# Redesigning a nanobody against a minor tail protein

The starting design is a 119-residue nanobody that rests all three binding loops, or CDRs, against its target, a minor tail protein. Nothing was tested in the lab: all structures and binding effects here are model predictions.

Target sequence: MTTVTATVHDISGRPDDSHWTFSSDLREQDGVIITPRVVRVKPFNGELALTLPPGPVRVTHRQDRWLIDVPEEDSDLWDLIEAATD

Starting nanobody: EVQLVESGGGLVQPGGSLRLSCAASGFTFSFYRMSWVRQAPGKGLEWIGRISSFGSTKYNPSLKSLVTISRDNSKNTLYLQMNSLRAEDTATYYCARILDYYHEGLDIWGQGTTVTVSS

Modelled complex:
């Protein structure tokens, strides 16, 4: 499980605590079955933190959608999103 | 109170090196991406680079070979290492907090520290 963090603010510069959705599909990794999951999480005062299994994860926030690749090492969510949108 | 305080500036000879520090307080430093910006006398602001919360960096391509940004989250401190300094690197150097990825704006700035490169 990988810890992923971000800060999130709206256009006016205020914390944006609206829901994020993270979803993963069924897969096998190192002899372990990773079951499908959907996680909805709210930032707290614009600070988002959660744990995710390594591998592909679909991310939704407001109207934005991304497919990121979660590494083994703890990461900045925006780095993962940036890598996916190159 | 959210605060950033730069230090480590001064006079340095051409070809020299200098490490600047930026002490952060009043916020959860480890969650925020951070940036360095400089302003030469009589010139506009020049972006140097930024560092993500876990240490991933991006740099202004024109400065990439001369600078290294690092951070120590346990000490709430951001660093800028500068090497092979020239007179054109004379400037006031600012650290700044990045608001978020969507806005990329710098919301909190330090007072700056002045670096003078002169023989």
């Amino acid at each position: 499980m990988t810890t992923v963090t971000a800060t999130v603010h709206d256009i006016s510069g205020r914390p944006d605590d609206s829901h994020w959705t993270f979803s993963s599909d069924l897969r096998e990794q190192d002899g372990v079955i990773i079951t499908p999951r959907v996680v909805r999480v709210k930032p707290f005062n614009g600070e988002l933190a959660l744990t995710l299994p390594p591998g592909p994860v679909r991310v939704t926030h407001r109207q934005d959608r991304w497919l990121i690749d979660v590494p083994e090492e703890d990461s900045d969510l925006w780095d993962l999103i940036e890598a996916a949108t190159d | 109170e959210v605060q950033l305080v730069e230090s480590g500036g001064g006079l340095v000879q051409p070809g020299g090196s200098l490490r600047l520090s930026c002490a952060a307080s009043g916020f959860t430093f480890s969650f925020y991406r951070m940036s360095w910006v400089r302003q030469a006398p009589g010139k506009g602001l020049e972006w140097i680079g930024r560092i993500s919360s876990f240490g991933s960096t991006k740099y202004n391509p024109s400065l990439k070979s001369l600078v290294t940004i690092s951070r120590d989250n346990s000490k709430n401190t951001l660093y800028l290492q500068m090497n092979s300094l020239r007179a054109e690197d004379t400037a006031t150097y600012y650290c700044a907090r990045i608001l978020d990825y969507y806005h990329e704006g710098l919301d909190i700035w330090g007072q700056g520290t002045t670096v003078t490169v002169s023989s």

Numbering is sequential along each chain, not an antibody scheme. CDR1 lies against the target's strands, with binder F31 on target T5, E47 and A49. Binder R33, R50 and K58 form salt bridges within the target's acidic patch of D76, D79 and E82, while CDR3 reaches target H9 through I11 and W78. Each candidate modifies the incumbent, the best design so far, and is compared with it.

1. What happens with F to H at position 31, S to L at 53 and Y to F at 102? Binder F31 covers the strands, while S53 and Y102 hydrogen-bond to target D76 and D64, respectively. Result: a large predicted loss, with no reliable pose. Removing two hydrogen-bonding hydroxyls may contribute.

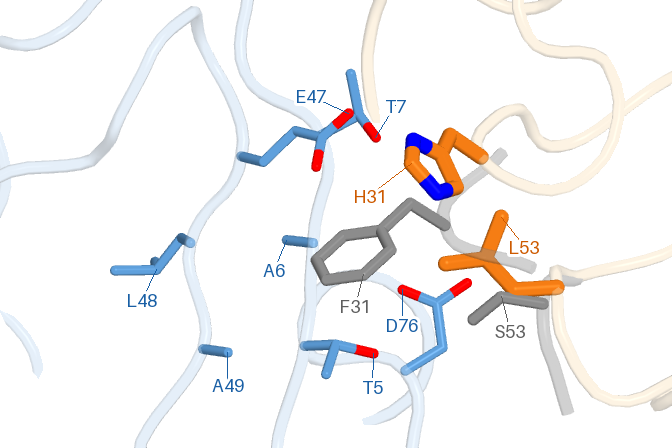
F to H at 31 and S to L at 53 near target T5, E47 and D76, with old side chains gray, new ones orange and target residues blue. Only one of the repeated predictions is pictured each time, with dashes for its possible hydrogen bonds; the description keeps to bonds found in a majority of the models.

2. How about L to Q at position 99, D to E at 100 and Y to L at 101? The first two hydrogen-bond to target H9, and the tyrosine lies against target W78 and E82. Result: this candidate is predicted to bind more tightly and becomes the incumbent. Binder Q99 bonds to the backbone of target G13, E100 contacts target T7 and W78, and L101 keeps only W78. Better packing around that tryptophan may outweigh the glutamate's proximity to negatively charged target D76.

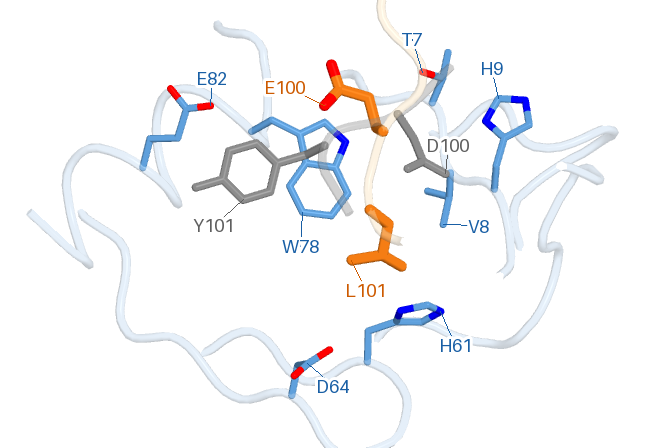
Y to L at 101 and D to E at 100, near target T7, W78 and E82.

3. What follows from F to L at position 54, E to V at 100 and H to P at 103? Binder F54 touches target T5, D74 and S75, E100 touches target W78, and H103 bonds to the target backbone at I11 and G13. Result: a much poorer predicted binder, its placement uncertain. Proline cannot donate hydrogen bonds and may distort CDR3.

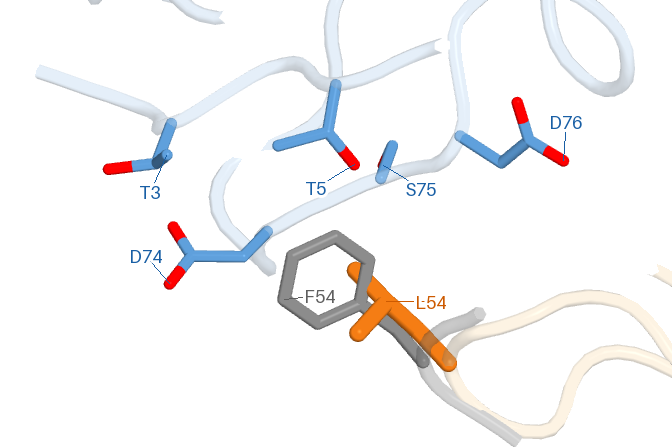
F to L at 54, beside target T5, D74 and S75.

4. What if F to L at position 54 comes with S to N at 56 and E to W at 100? Binder S56 only grazes target D79, while F54 and E100 rest on target T5 and W78, respectively. Result: binding is predicted to be far weaker, and no dependable pose emerges. Losing the ring at 54, as in the previous candidate, is one possible cause.

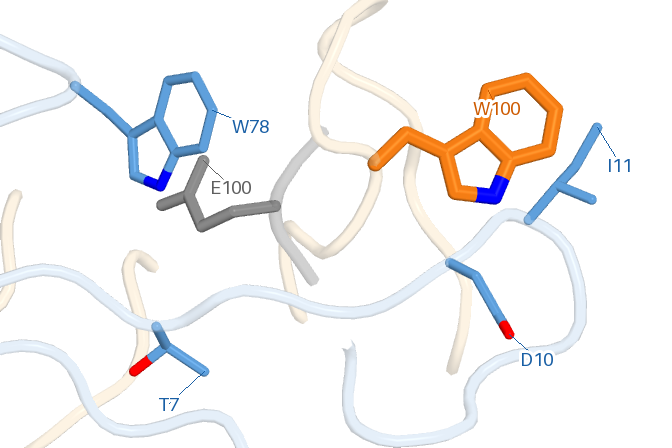
E to W at 100, near target T7, I11 and W78.

5. How do S to F at position 52 and Q to H at 99 fare? The serine hydrogen-bonds to target D79, the glutamine to target G13. Result: the pair is computed to be strongly unfavorable. The geometry is uncertain, but phenylalanine may crowd a small polar site.

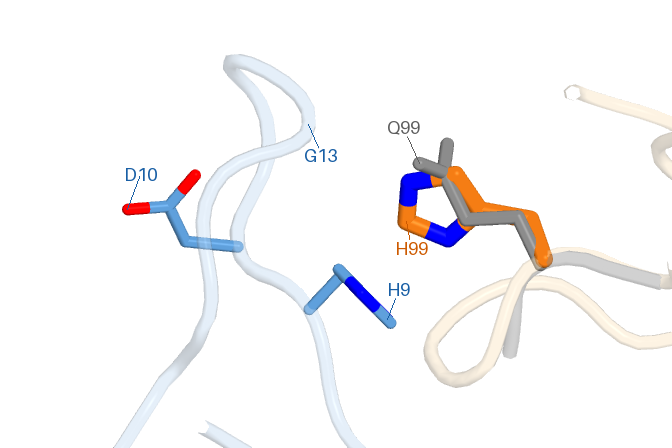
Q to H at 99, overlaid on the incumbent's pose near target H9 and G13.

6. And F to Q at position 31 with S to W at 52? The phenylalanine covers target T5, E47 and A49, and the serine bonds to target D79. Result: predicted binding weakens sharply, leaving no trustworthy pose. Lost packing at 31 and excess bulk at 52 are both plausible causes.

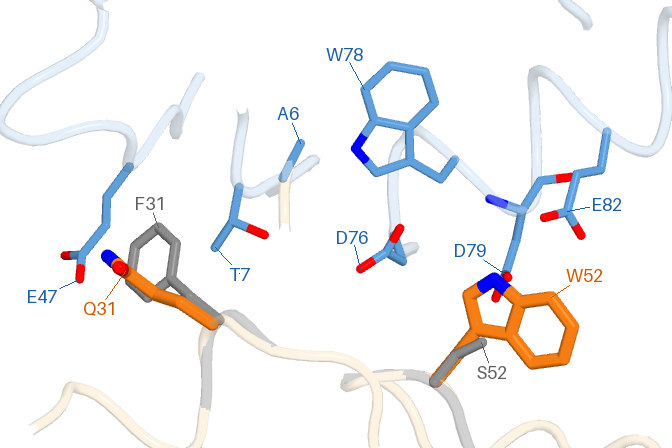
F to Q at 31 and S to W at 52, overlaid on the incumbent's pose near target E47 and D79.

7. What about Y to W at position 32 and Q to L at 99? The tyrosine contacts target T7 and H9, and the glutamine contacts target H9 and G13. Result: a predicted gain, and both replacements carry forward. Binder W32 keeps the tyrosine's partners, while the restored L99 touches target H9 without the G13 bond. Binder E100 leaves target T7. A broader ring may cover the strand better, though its effect is not isolated.

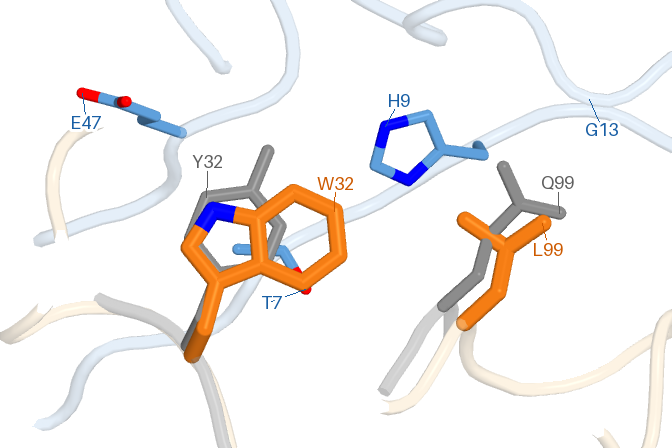
Y to W at 32 and Q to L at 99, near target T7, H9 and G13.

8. Where do T to D at position 28, W to Y at 32 and S to T at 56 lead? Binder T28 hydrogen-bonds to target E47, W32 covers target T7 and H9, and S56 skims target D79. Result: this candidate is predicted to bind much more weakly. Positions 32 and 56 keep their partners, but the aspartate trades a hydrogen bond for likely repulsion from target E47.

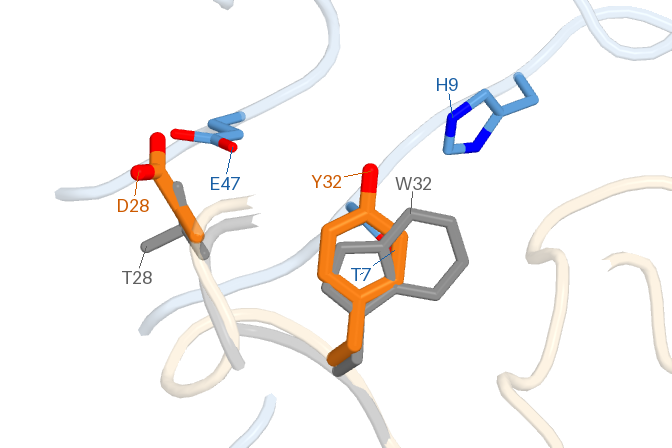
W to Y at 32 and T to D at 28, near target T7, H9 and E47.

9. What comes of F to N at position 31 and R to H at 33? The phenylalanine sits on the strands, and the arginine forms salt bridges with target D79 and E82. Result: a far poorer predicted binder that cannot be reliably placed. Histidine, shorter and mostly neutral, probably cannot sustain those bridges.

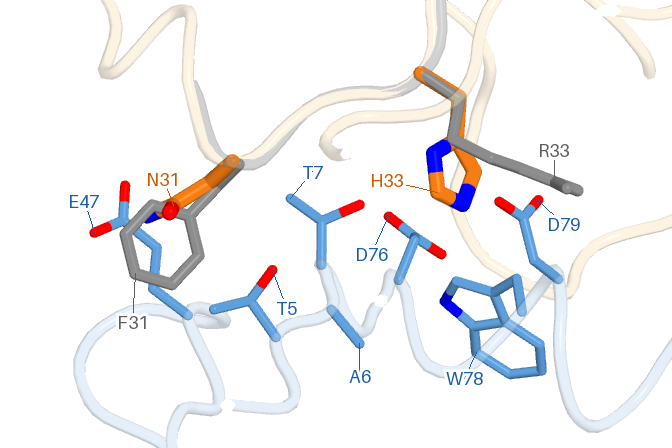
F to N at 31 and R to H at 33, overlaid on the incumbent's pose near target E47, D76 and D79.

10. How about T to K at position 28, F to S at 31 and Y to V at 102? The first two touch target E47, and the tyrosine now rests on target D10 and I11. Result: the predicted loss is large. Binder K28 and V102 find no lasting partners, and S31 offers just a backbone bond to target T7. Binder L101 also leaves target W78, suggesting a broadly loosened interface.

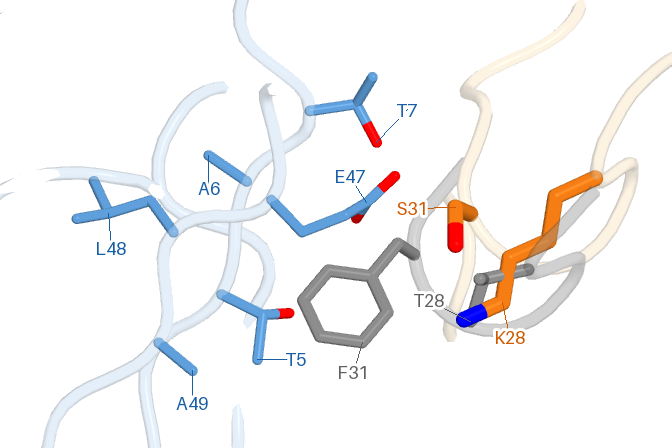
F to S at 31 and T to K at 28, near target T5, T7 and E47.

11. What happens with F to R at position 31, E to H at 100 and Y to F at 102? Binder F31 touches target E47, E100 sits near target D76, and Y102 contacts target D10 and I11. Result: the combination is computed to be highly unfavorable. The arginine gains a salt bridge to target E47, but the pose shifts and binder T28 and F102 lose contact. The new charge pairing apparently cannot compensate.

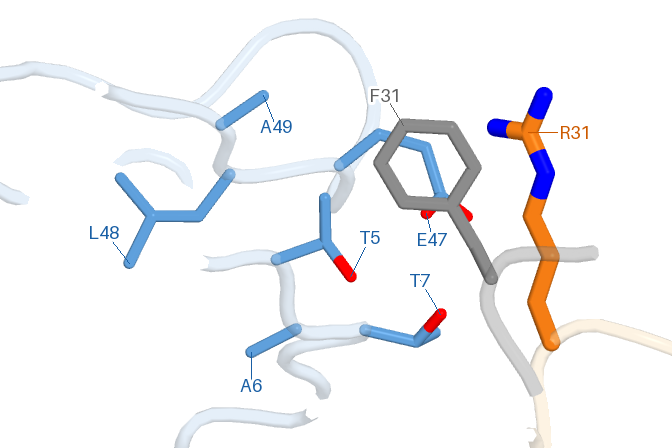
F to R at 31, near target T7 and E47.

12. What of F to L at position 31, L to F at 101 and Y to L at 102? These sit, respectively, on the target's strands, its W78, and its D10 and I11. Result: much weaker predicted binding. Binder L31 misses target A49, F101 moves to target D10 and I11, and L102 only brushes target D64. Shape seems to matter beyond hydrophobicity.

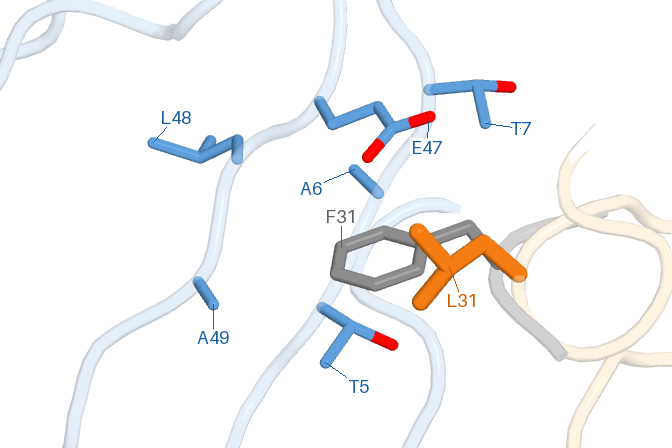
F to L at 31, near target T5, E47 and A49.

13. How do R to K at position 33 and F to N at 54 compare? The arginine bridges target D79 and E82, and the phenylalanine lies on target T5, D74 and S75. Result: a steep predicted loss, without a credible pose. Lysine preserves the charge, so arginine's shape, the aromatic packing or both may be missed.

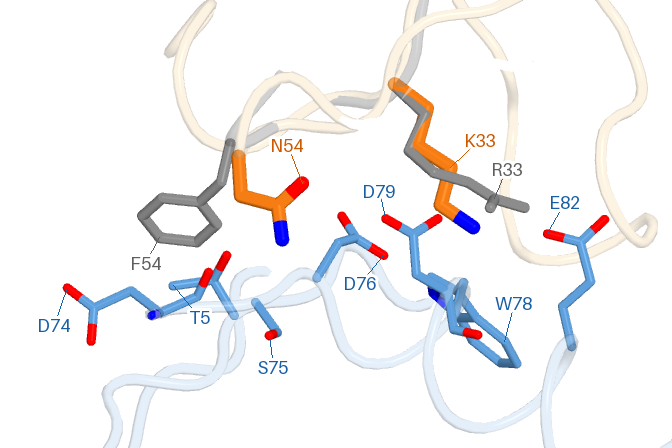
R to K at 33 and F to N at 54, overlaid on the incumbent's pose near target D74, D79 and E82.

14. What do T to V at position 28 and Y to F at 102 do? The threonine bonds to target E47, and the tyrosine meets target D10 and I11. Result: this is a much poorer predicted binder, with its position unresolved. Both replacements remove a hydroxyl, suggesting that at least one of those groups matters.

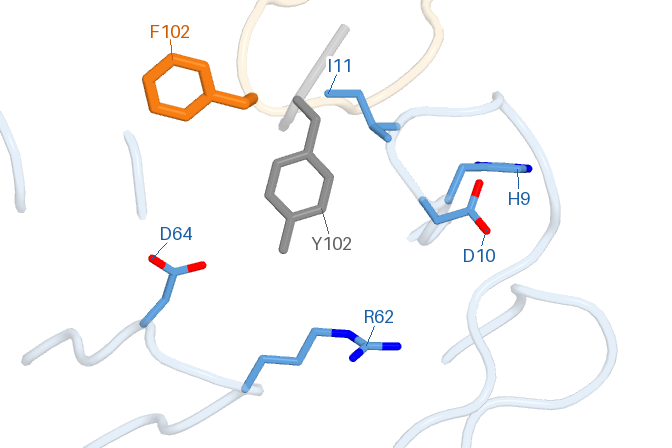
Y to F at 102, near target D10, I11 and D64.

15. And W to F at position 32 with L to F at 101? The tryptophan covers target T7 and H9, and the leucine touches target W78. Result: the pair is predicted to bind far more weakly. Binder F32 keeps the same partners, but F101 again leaves target W78 for D10 and I11. It may displace binder Y102, which loses target D10.

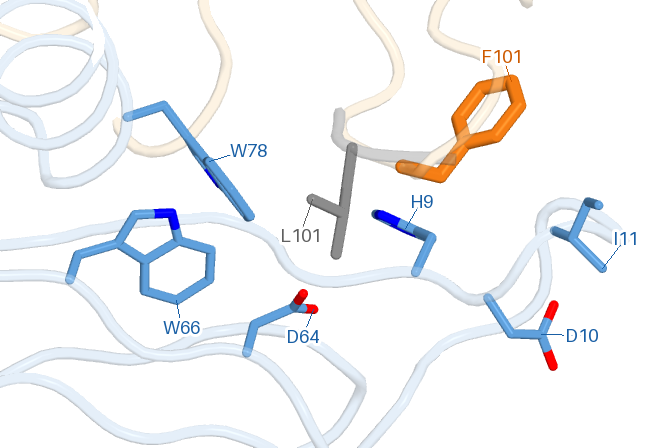
L to F at 101, near target D10, I11 and W78.

16. What follows from F to Y at position 31 and R to N at 50? The ring lies on the strands, and the arginine pairs with target D79 and E82. Result: these replacements are computed to be very unfavorable. No firm pose is available, but neutral asparagine cannot form salt bridges, a likely cost.

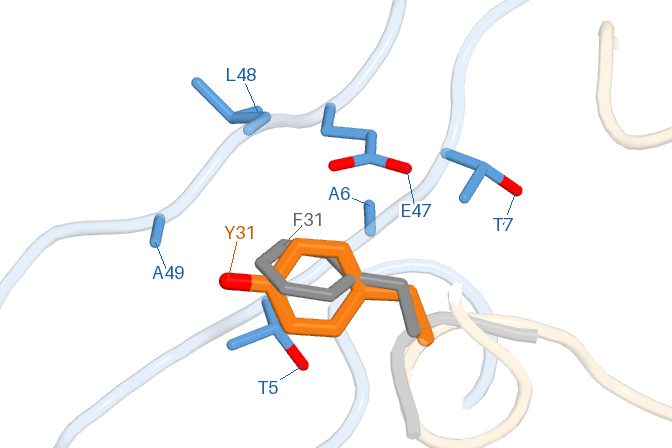
F to Y at 31, near target T5, E47 and A49.

17. How do F to N at position 31, S to Y at 52 and F to K at 54 fare? Both phenylalanines touch target T5, and the serine bonds to target D79. Result: a large predicted loss, with no convincing placement. Removing two packing rings while enlarging the serine probably spoils the fit.

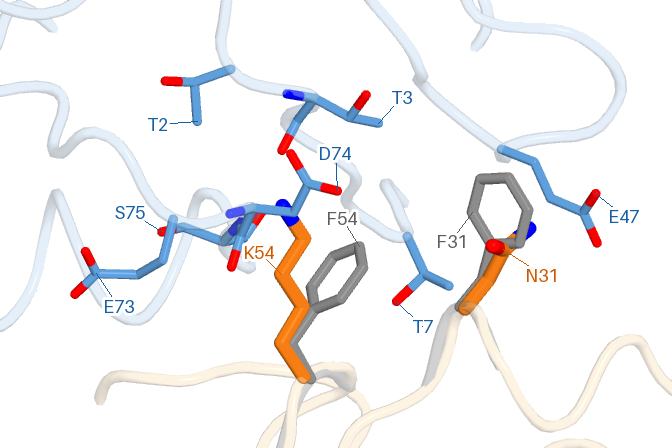
F to N at 31 and F to K at 54, overlaid on the incumbent's pose near target E47, D74 and S75.

The best design is candidate 7, predicted to bind much more tightly than the start. Its net replacements are Y to W at position 32, D to E at 100 and Y to L at 101.

Final sequence: EVQLVESGGGLVQPGGSLRLSCAASGFTFSFWRMSWVRQAPGKGLEWIGRISSFGSTKYNPSLKSLVTISRDNSKNTLYLQMNSLRAEDTATYYCARILELYHEGLDIWGQGTTVTVSS

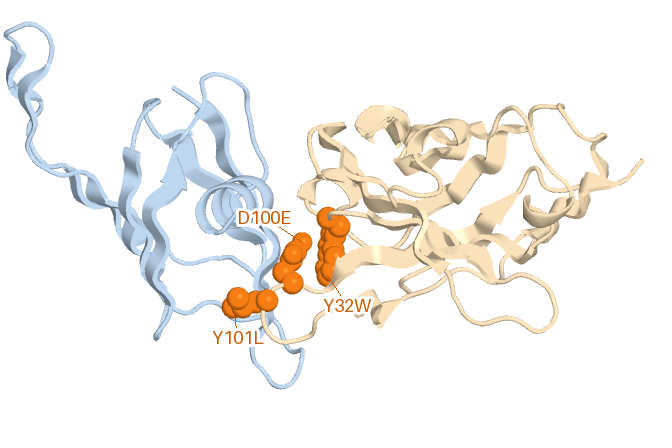
The final complex, with the target pale blue, the binder pale orange and side chains that differ from the start as orange spheres.

Against this target, the predictions favor aromatic rings on and beside the strands, supplied by binder F31, W32 and F54, plus a hydroxyl at 28 for target E47. At the acidic patch they favor arginines at 33 and 50 and small, hydrogen-bonding serines at 52 and 53. In CDR3 they favor L99 on target H9, E100 and L101 on target W78, and Y102 and H103 along target D10 and I11.

They argue against replacing binder F31, F54 or either arginine, and against bulk at 52, an acid at 28 or phenylalanine at 101. Every candidate combines replacements, so each preference for a single position remains an inference.